User: The target is an Hpt domain-containing protein from Pseudodesulfovibrio.

Target sequence: MTRDLFDDKQFLASIAYDDELAVELIDAFLEDAPRRVRDLDAALEAGRAETAAKLSHSLKGMCGVVRSDSLSRLALEMEYAGREGRLDALREKFVRFTDALDQVAGLMTAFKREH

Starting antibody Fv, numbered sequentially along each chain: VH: EVQLQQSGPELVKPGASVKISCKASGYTLRIKYMNWVKQSHGKSLEWIGDIDTRNGSTSYNQKFKARATLTVDKSSSTAYMELRSLTSEDSAVYYCVKALPWMRPLKAFDVWGTGTTVTVSS VL: DIVMTQSPASLAVSLGQRATISCRASKSLYVFANNSLHWYQQKPGQPPKLLIYLASDLDSGVPVRFSGSGSGTDFTLNIHPVEEEDVATYYCQHGSELPVTFGSGTKLEIK

A model of the two together, with the target as the first chain:
Amino acid sequence: MTRDLFDDKQFLASIAYDDELAVELIDAFLEDAPRRVRDLDAALEAGRAETAAKLSHSLKGMCGVVRSDSLSRLALEMEYAGREGRLDALREKFVRFTDALDQVAGLMTAFKREH
Amino acid sequence: EVQLQQSGPELVKPGASVKISCKASGYTLRIKYMNWVKQSHGKSLEWIGDIDTRNGSTSYNQKFKARATLTVDKSSSTAYMELRSLTSEDSAVYYCVKALPWMRPLKAFDVWGTGTTVTVSS
Amino acid sequence: DIVMTQSPASLAVSLGQRATISCRASKSLYVFANNSLHWYQQKPGQPPKLLIYLASDLDSGVPVRFSGSGSGTDFTLNIHPVEEEDVATYYCQHGSELPVTFGSGTKLEIK
């Protein structure tokens, strides 16, 4: 359900329906996400499970601010897989995370055009 | 570590076709799209197109669309580019390349194949 | 198609000095809150190697003497201090829409 990817009603409610702040938070998320994704990708390529867990934890916080339940759940699963040293599971979840991120970016772009 | 091993050099006649292979190894799940790039000697790089490695969906640069065909074989982790109706202007090094793992708007190419030299001679 | 204009075509720089390479796009490269402009280094007989992504971010393992700047349509790659191993051709490339396109390259030499 697209609400799980990006809950725009909950997001707006969380910031008292301030459209300017909403666009600013979306822009901060879209600016940061590729860099965080690259860092996590590099950690996975190097086999650094603990580093990947810390980066996943940070991603979870970012995704929560913009009210993406799907991204937050995947980031939490990636964090736990990393803490347990399960790199193959983490790598698979990371692919799913980046697929969901593509969809979230599209929804956020549509949101910005309406606000 | 993802590595992209390409097939060896090709010497072909004008009007012929060539099919170049690109075998991926390592963490291949992170390759969502395989891209192909042409580099002519003394000229800039040109993007030919990409293929979604999971469902085979393709996008082509219009310059190459009539003559290029991209395919993948998931069971062997191998991507292919066929280029038809070759002329001397097709003499170049061809690369398969992968982008960083966020498909939009980031086509930054972080892993390049070994390159395949194609020489079209009369 | 977005046209990428790169200058100069070649430059010669003394060891330890600064090299500055310019890249201009015919259309803004700002998409999804990022400047989708990337820099590559290519040494003879080798594939290109990613140096900088999103205008200013160094890829893993790239020395800090490389830096990128700019936004919108105008971008710069700086190398300071220039070292012998930096002899190569440098390319800019945009990823903001299909087809992605590259600059024509800048050949860096030591004088």

Model: All structures and binding effects here are computed rather than measured.

User: The first round puts alanine in place of heavy-chain Pro101 and phenylalanine in place of light-chain Leu54. Is binding better or worse?

Model: Worse, by prediction, so the starting design remains the baseline. Pro101 in CDR-H3 rests against target Asp41 and Phe94, while alanine makes no lasting contact. Phenylalanine in CDR-L2 meets target Pro34 and Arg35 just as leucine does. Losing the proline's packing is the likelier cause, though neither change is tested alone.

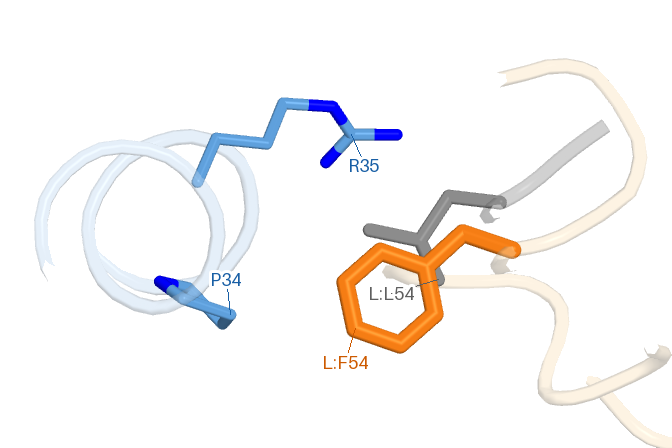
Phenylalanine in place of light-chain Leu54 beside target Pro34 and Arg35, with the old side chain gray, the new orange and the target's residues blue. Dashes in these pictures mark polar contacts in a single prediction; a bond that most other predictions lack is treated as absent in the text.

User: How would glutamine in place of light-chain Asp57 affect engagement?

Model: It strengthens predicted engagement and becomes the baseline. This CDR-L2 aspartate forms a salt bridge with target Arg35, which neutral glutamine only grazes. Light-chain Asn34 and Leu54 also lose their hold on that arginine, so the contacts don't explain the improvement.

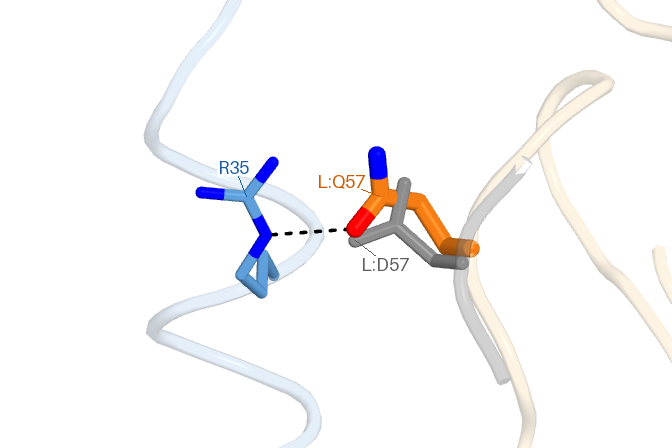
Glutamine in place of light-chain Asp57, with target Arg35.

User: Would glutamine in place of heavy-chain Asp110 be a gain or a loss?

Model: A predicted loss, so the baseline stays. Asp110 in CDR-H3 pairs with target Arg38 but lies near the like-charged Asp41, and glutamine hardly reaches either. Contacts also shift elsewhere, with heavy-chain Trp102 loosening from target Leu101 and Asp102, so the lost salt bridge may not be the cause.

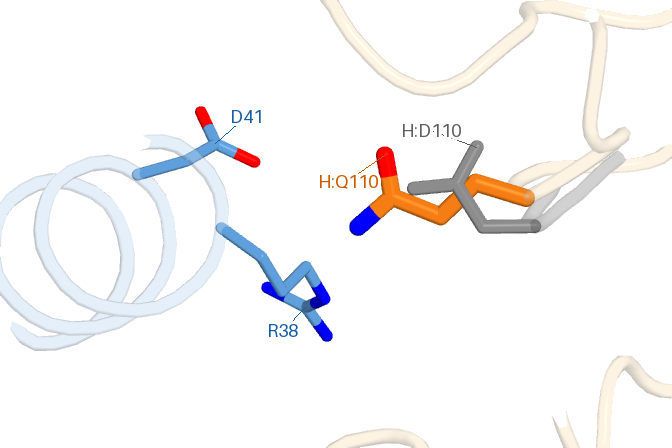
Glutamine in place of heavy-chain Asp110, with target Arg38 and Asp41.

User: Does proline in place of heavy-chain Met103, with leucine in place of light-chain Phe32, damage binding?

Model: No, predicted binding improves, and both changes enter the baseline. In CDR-H3, proline nestles against target Pro34, which methionine only brushes. In CDR-L1, leucine trades phenylalanine's packing on target Ala105 for glancing contacts. Proline may stiffen the loop in a useful shape, but the credit belongs to the pair.

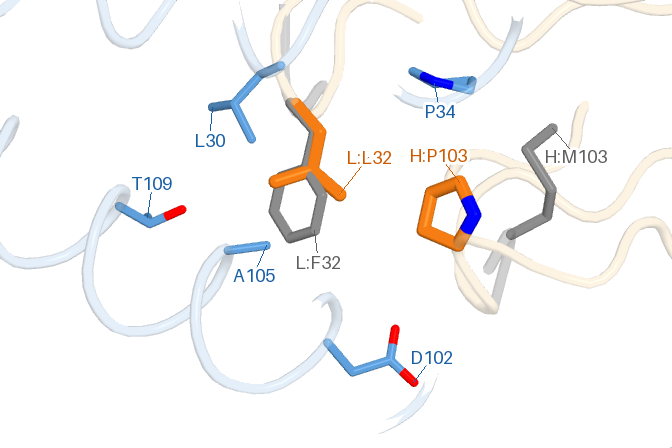
Proline in place of heavy-chain Met103 and leucine in place of light-chain Phe32, with target Leu30, Pro34, Asp102, Ala105 and Thr109.

User: Is phenylalanine in place of heavy-chain Leu100 better or worse than the baseline?

Model: Neither, the prediction is about the same, and leucine stays. Both side chains lie against target Arg38 from CDR-H3. Arginine's long hydrocarbon stem can support a nonpolar partner, and the larger ring apparently adds little.

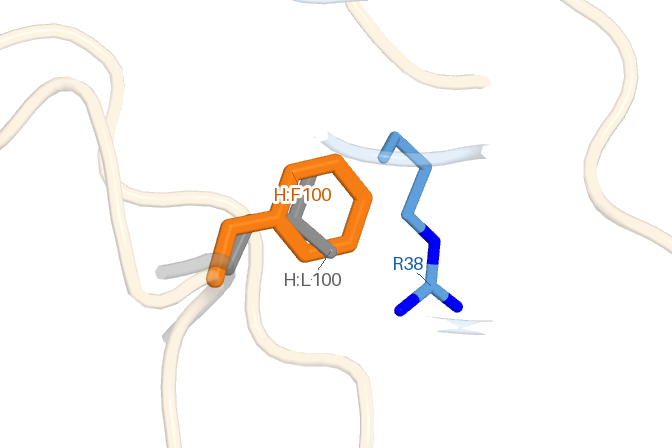
Phenylalanine in place of heavy-chain Leu100, with target Arg38.

User: What happens to engagement with arginine in place of heavy-chain Leu106 and glycine in place of light-chain Asn34?

Model: It weakens greatly in the prediction, and both are dropped. In the baseline, Leu106 in CDR-H3 skims target Pro34, and Asn34 in CDR-L1 hydrogen-bonds to the backbone of target Leu30. The variant has no reliable pose. Glycine removes a bonding side chain and arginine brings charge near a nonpolar spot, so either could be responsible.

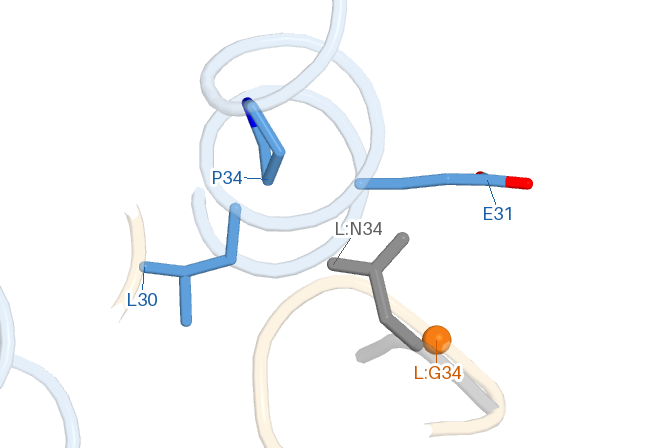
Glycine in place of light-chain Asn34, overlaid on the baseline pose, with target Leu30, Glu31 and Pro34.

User: Would glutamate in place of heavy-chain Leu29 and asparagine in place of heavy-chain Asp110 be a gain or a loss?

Model: Neither is predicted, so the baseline holds. Position 29 in CDR-H1 only grazes target Val95 with either side chain. Asparagine gives up the salt bridge to target Arg38 but also removes the repulsion with Asp41. Those effects may offset each other, and the bridge looks dispensable in this combination.

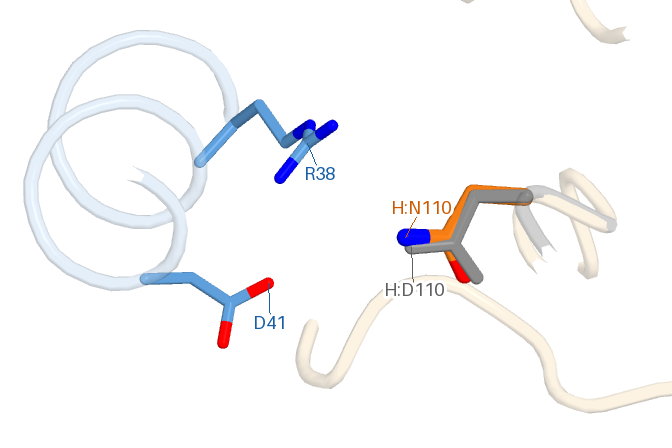
Asparagine in place of heavy-chain Asp110, with target Arg38 and Asp41.

User: Does binding suffer with leucine in place of heavy-chain Arg54 and isoleucine in place of light-chain Leu54?

Model: It does, according to the prediction, and neither is kept. Arg54 in CDR-H2 forms a salt bridge with target Asp99, which leucine cannot replace. The light-chain isoleucine preserves packing on target Pro34. That points toward the lost charge pair, without isolating it.

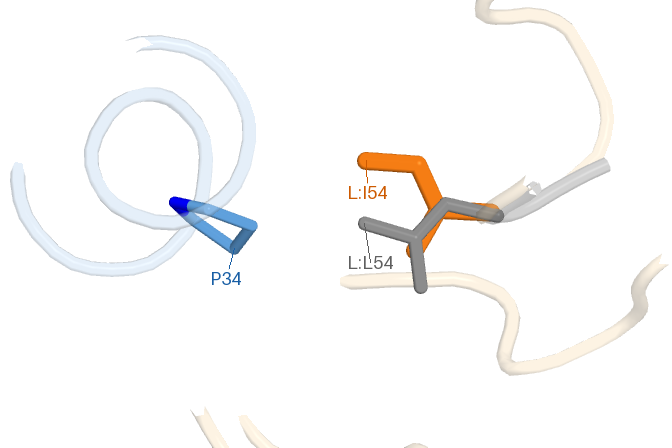
Isoleucine in place of light-chain Leu54, with target Pro34.

User: Is binding better or worse with arginine in place of heavy-chain Leu100?

Model: Far worse, by prediction, so leucine remains. Leucine lies against target Arg38, whereas the variant finds no dependable pose. Putting one positive charge against another plausibly disrupts the fit.

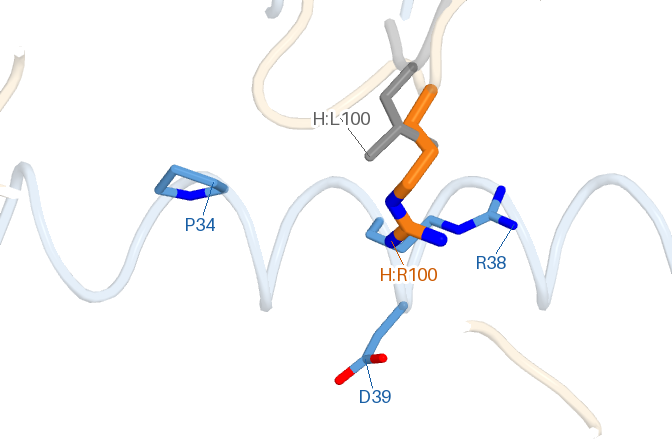
Arginine in place of heavy-chain Leu100, overlaid on the baseline pose, with target Pro34, Arg38 and Asp39.

User: How would leucine in place of heavy-chain Trp102 and aspartate in place of light-chain Gln57 affect engagement?

Model: Together they strengthen predicted engagement and form the new baseline. Tryptophan in CDR-H3 spans target Ala33, Pro34, Thr98, Leu101 and Asp102, while leucine settles on Pro34 and Val37. Heavy-chain Pro101 gains target Thr98, and Pro103 moves from Pro34 to Leu101 and Ala105, suggesting that a smaller residue lets the loop reseat. Aspartate also restores the original salt bridge to target Arg35, so neither change earns sole credit.

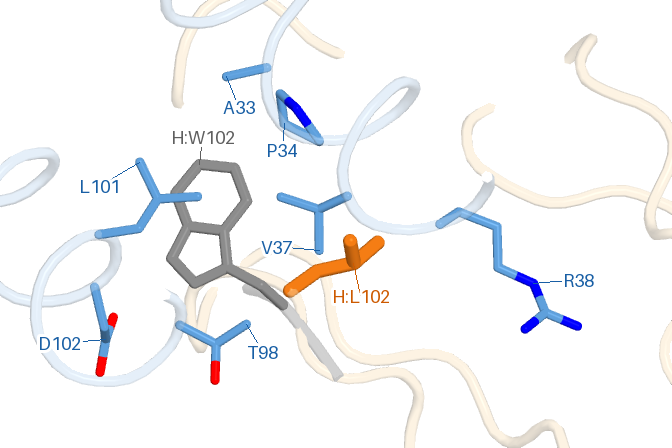
Leucine in place of heavy-chain Trp102, with target Ala33, Pro34, Val37, Arg38, Thr98, Leu101 and Asp102.

User: Is serine in place of light-chain Ala33 a gain or a loss?

Model: Neither, as modelled, and alanine stays. Both fit against target Asp27, Leu30 and Glu31 from CDR-L1, and serine adds a hydrogen bond to Asp27. That bond may merely replace ones made with water.

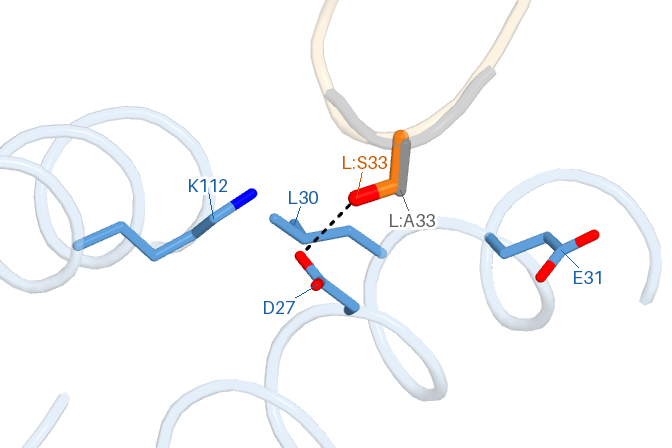
Serine in place of light-chain Ala33, with target Asp27, Leu30, Glu31 and Lys112.

User: Do methionine in place of heavy-chain Leu29 and phenylalanine in place of heavy-chain Leu100 damage binding?

Model: They do, severely in the prediction, and the baseline stands. Methionine presses on target Glu92 and Val95, which leucine only brushes, and phenylalanine keeps the contact with Arg38. These contacts don't account for the drop. Phenylalanine alone is neutral on an earlier baseline, so methionine, the combination or the altered CDR-H3 could be responsible.

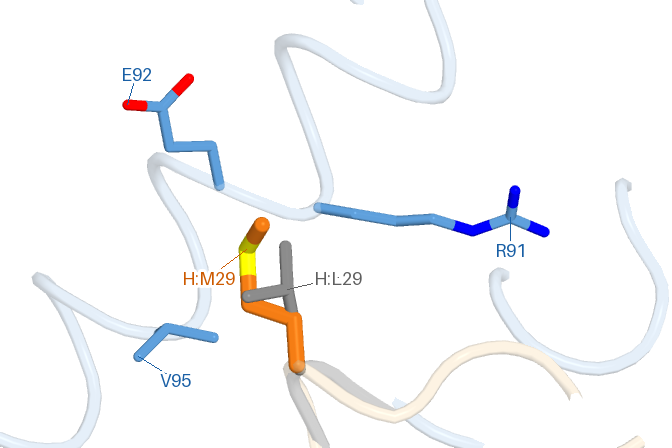
Methionine in place of heavy-chain Leu29, with target Arg91, Glu92 and Val95.

User: Are serine in place of heavy-chain Arg30 and phenylalanine in place of heavy-chain Pro103 better or worse?

Model: Predicted binding is about the same, so neither is adopted. Serine in CDR-H1 loses arginine's salt bridges to target Asp41 and Glu45, along with its repulsion from Arg38. Heavy-chain Lys98 picks up Asp41, and phenylalanine adds target Leu30 and Pro34 to proline's contacts. The gains and losses may balance.

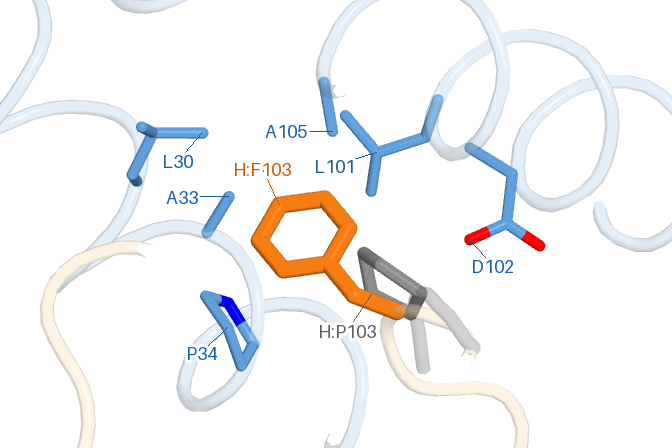
Phenylalanine in place of heavy-chain Pro103, with target Leu30, Ala33, Pro34, Leu101, Asp102 and Ala105.

User: What does tyrosine in place of heavy-chain Leu100 do to engagement?

Model: It sharply weakens predicted engagement, and leucine is retained. Leucine's packing on target Arg38 gives way to an uncertain pose. Bulk or a poorly accommodated hydroxyl could be responsible. Phenylalanine also features in a large drop on this baseline, so the hydroxyl alone can't be blamed.

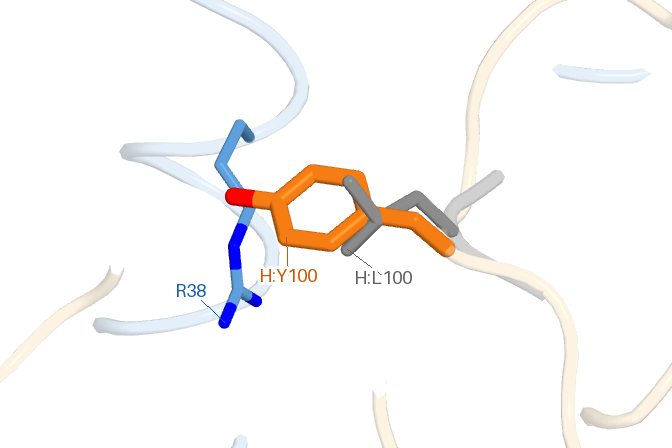
Tyrosine in place of heavy-chain Leu100, overlaid on the baseline pose, with target Arg38.

User: Would arginine in place of heavy-chain Tyr27 and phenylalanine in place of heavy-chain Arg104 be a gain or a loss?

Model: A large predicted loss, leaving the baseline as it is. Tyr27 in CDR-H1 leans on target Arg91 and hydrogen-bonds to its backbone, while the backbone of Arg104 in CDR-H3 bonds to target Asp102. The variant has no trustworthy pose. Arginine might repel Arg91, or phenylalanine might disturb the loop.

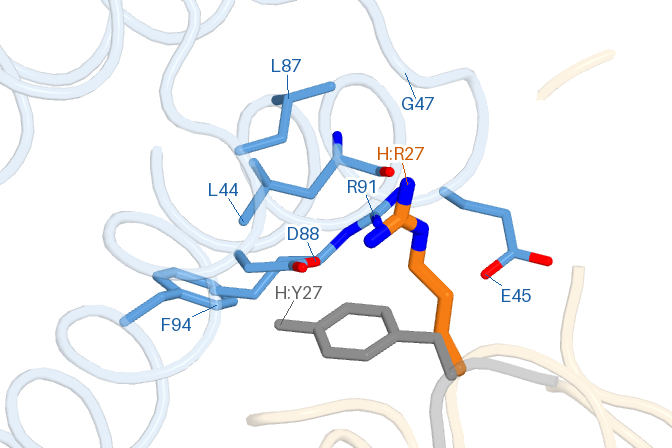
Arginine in place of heavy-chain Tyr27, overlaid on the baseline pose, with target Leu44, Glu45, Gly47, Leu87, Asp88, Arg91 and Phe94.

User: Does arginine in place of heavy-chain Asp110, with isoleucine in place of light-chain Tyr53, damage binding?

Model: No, predicted binding holds steady, and the baseline is unchanged. Arginine escapes aspartate's repulsion with target Asp41 and pairs with Glu45, but heavy-chain Arg30 loses its bridges to both. In the framework, isoleucine meets target Arg38 as tyrosine does. The charge pairs seem to be mostly reshuffled.

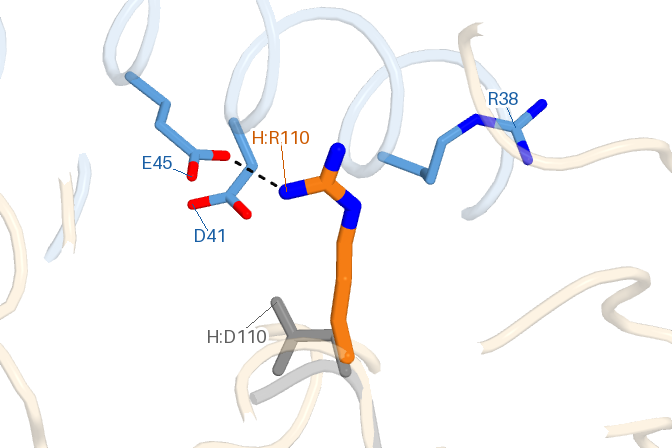
Arginine in place of heavy-chain Asp110, with target Arg38, Asp41 and Glu45.

User: Which design is best overall?

Model: The baseline from round ten, which has a confidently modelled interface and is predicted to bind far better than the start. It carries heavy-chain Leu102 and Pro103 and light-chain Leu32, with light-chain Asp57 restored.

Its sequence: VH: EVQLQQSGPELVKPGASVKISCKASGYTLRIKYMNWVKQSHGKSLEWIGDIDTRNGSTSYNQKFKARATLTVDKSSSTAYMELRSLTSEDSAVYYCVKALPLPRPLKAFDVWGTGTTVTVSS VL: DIVMTQSPASLAVSLGQRATISCRASKSLYVLANNSLHWYQQKPGQPPKLLIYLASDLDSGVPVRFSGSGSGTDFTLNIHPVEEEDVATYYCQHGSELPVTFGSGTKLEIK

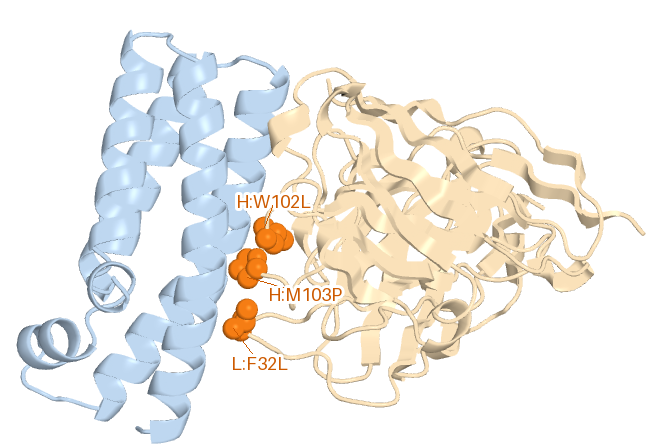
The whole final complex, with the target pale blue, the binder pale orange and side chains that differ from the start as orange spheres.

User: What does this target want from a binder?

Model: The predictions favor a compact, nonpolar CDR-H3 against the target's helices. Heavy-chain Leu100 lies on Arg38, Pro101 on Asp41, Phe94 and Thr98, Leu102 on Pro34 and Val37, and Pro103 on Leu101 and Ala105.

Around that core, they favor keeping heavy-chain Tyr27 against target Arg91, positive heavy-chain Lys32 and Arg54 facing Asp99, and light-chain Asn34 bonding to the Leu30 backbone. Light-chain position 33 accepts small alanine or serine. Much of this rests on paired changes or modelled contacts alone. Light-chain Asp57 and Asp59 complement target Arg35 and Arg38, although glutamine is preferred at 57 in the only isolated comparison.

The predictions argue most clearly against arginine or tyrosine at heavy-chain 100, and also against glutamine at heavy-chain 110 and the pairing of heavy-chain Met29 with Phe100. They favor preserving the fit of the core over simply adding hydrogen bonds or salt bridges at its edge.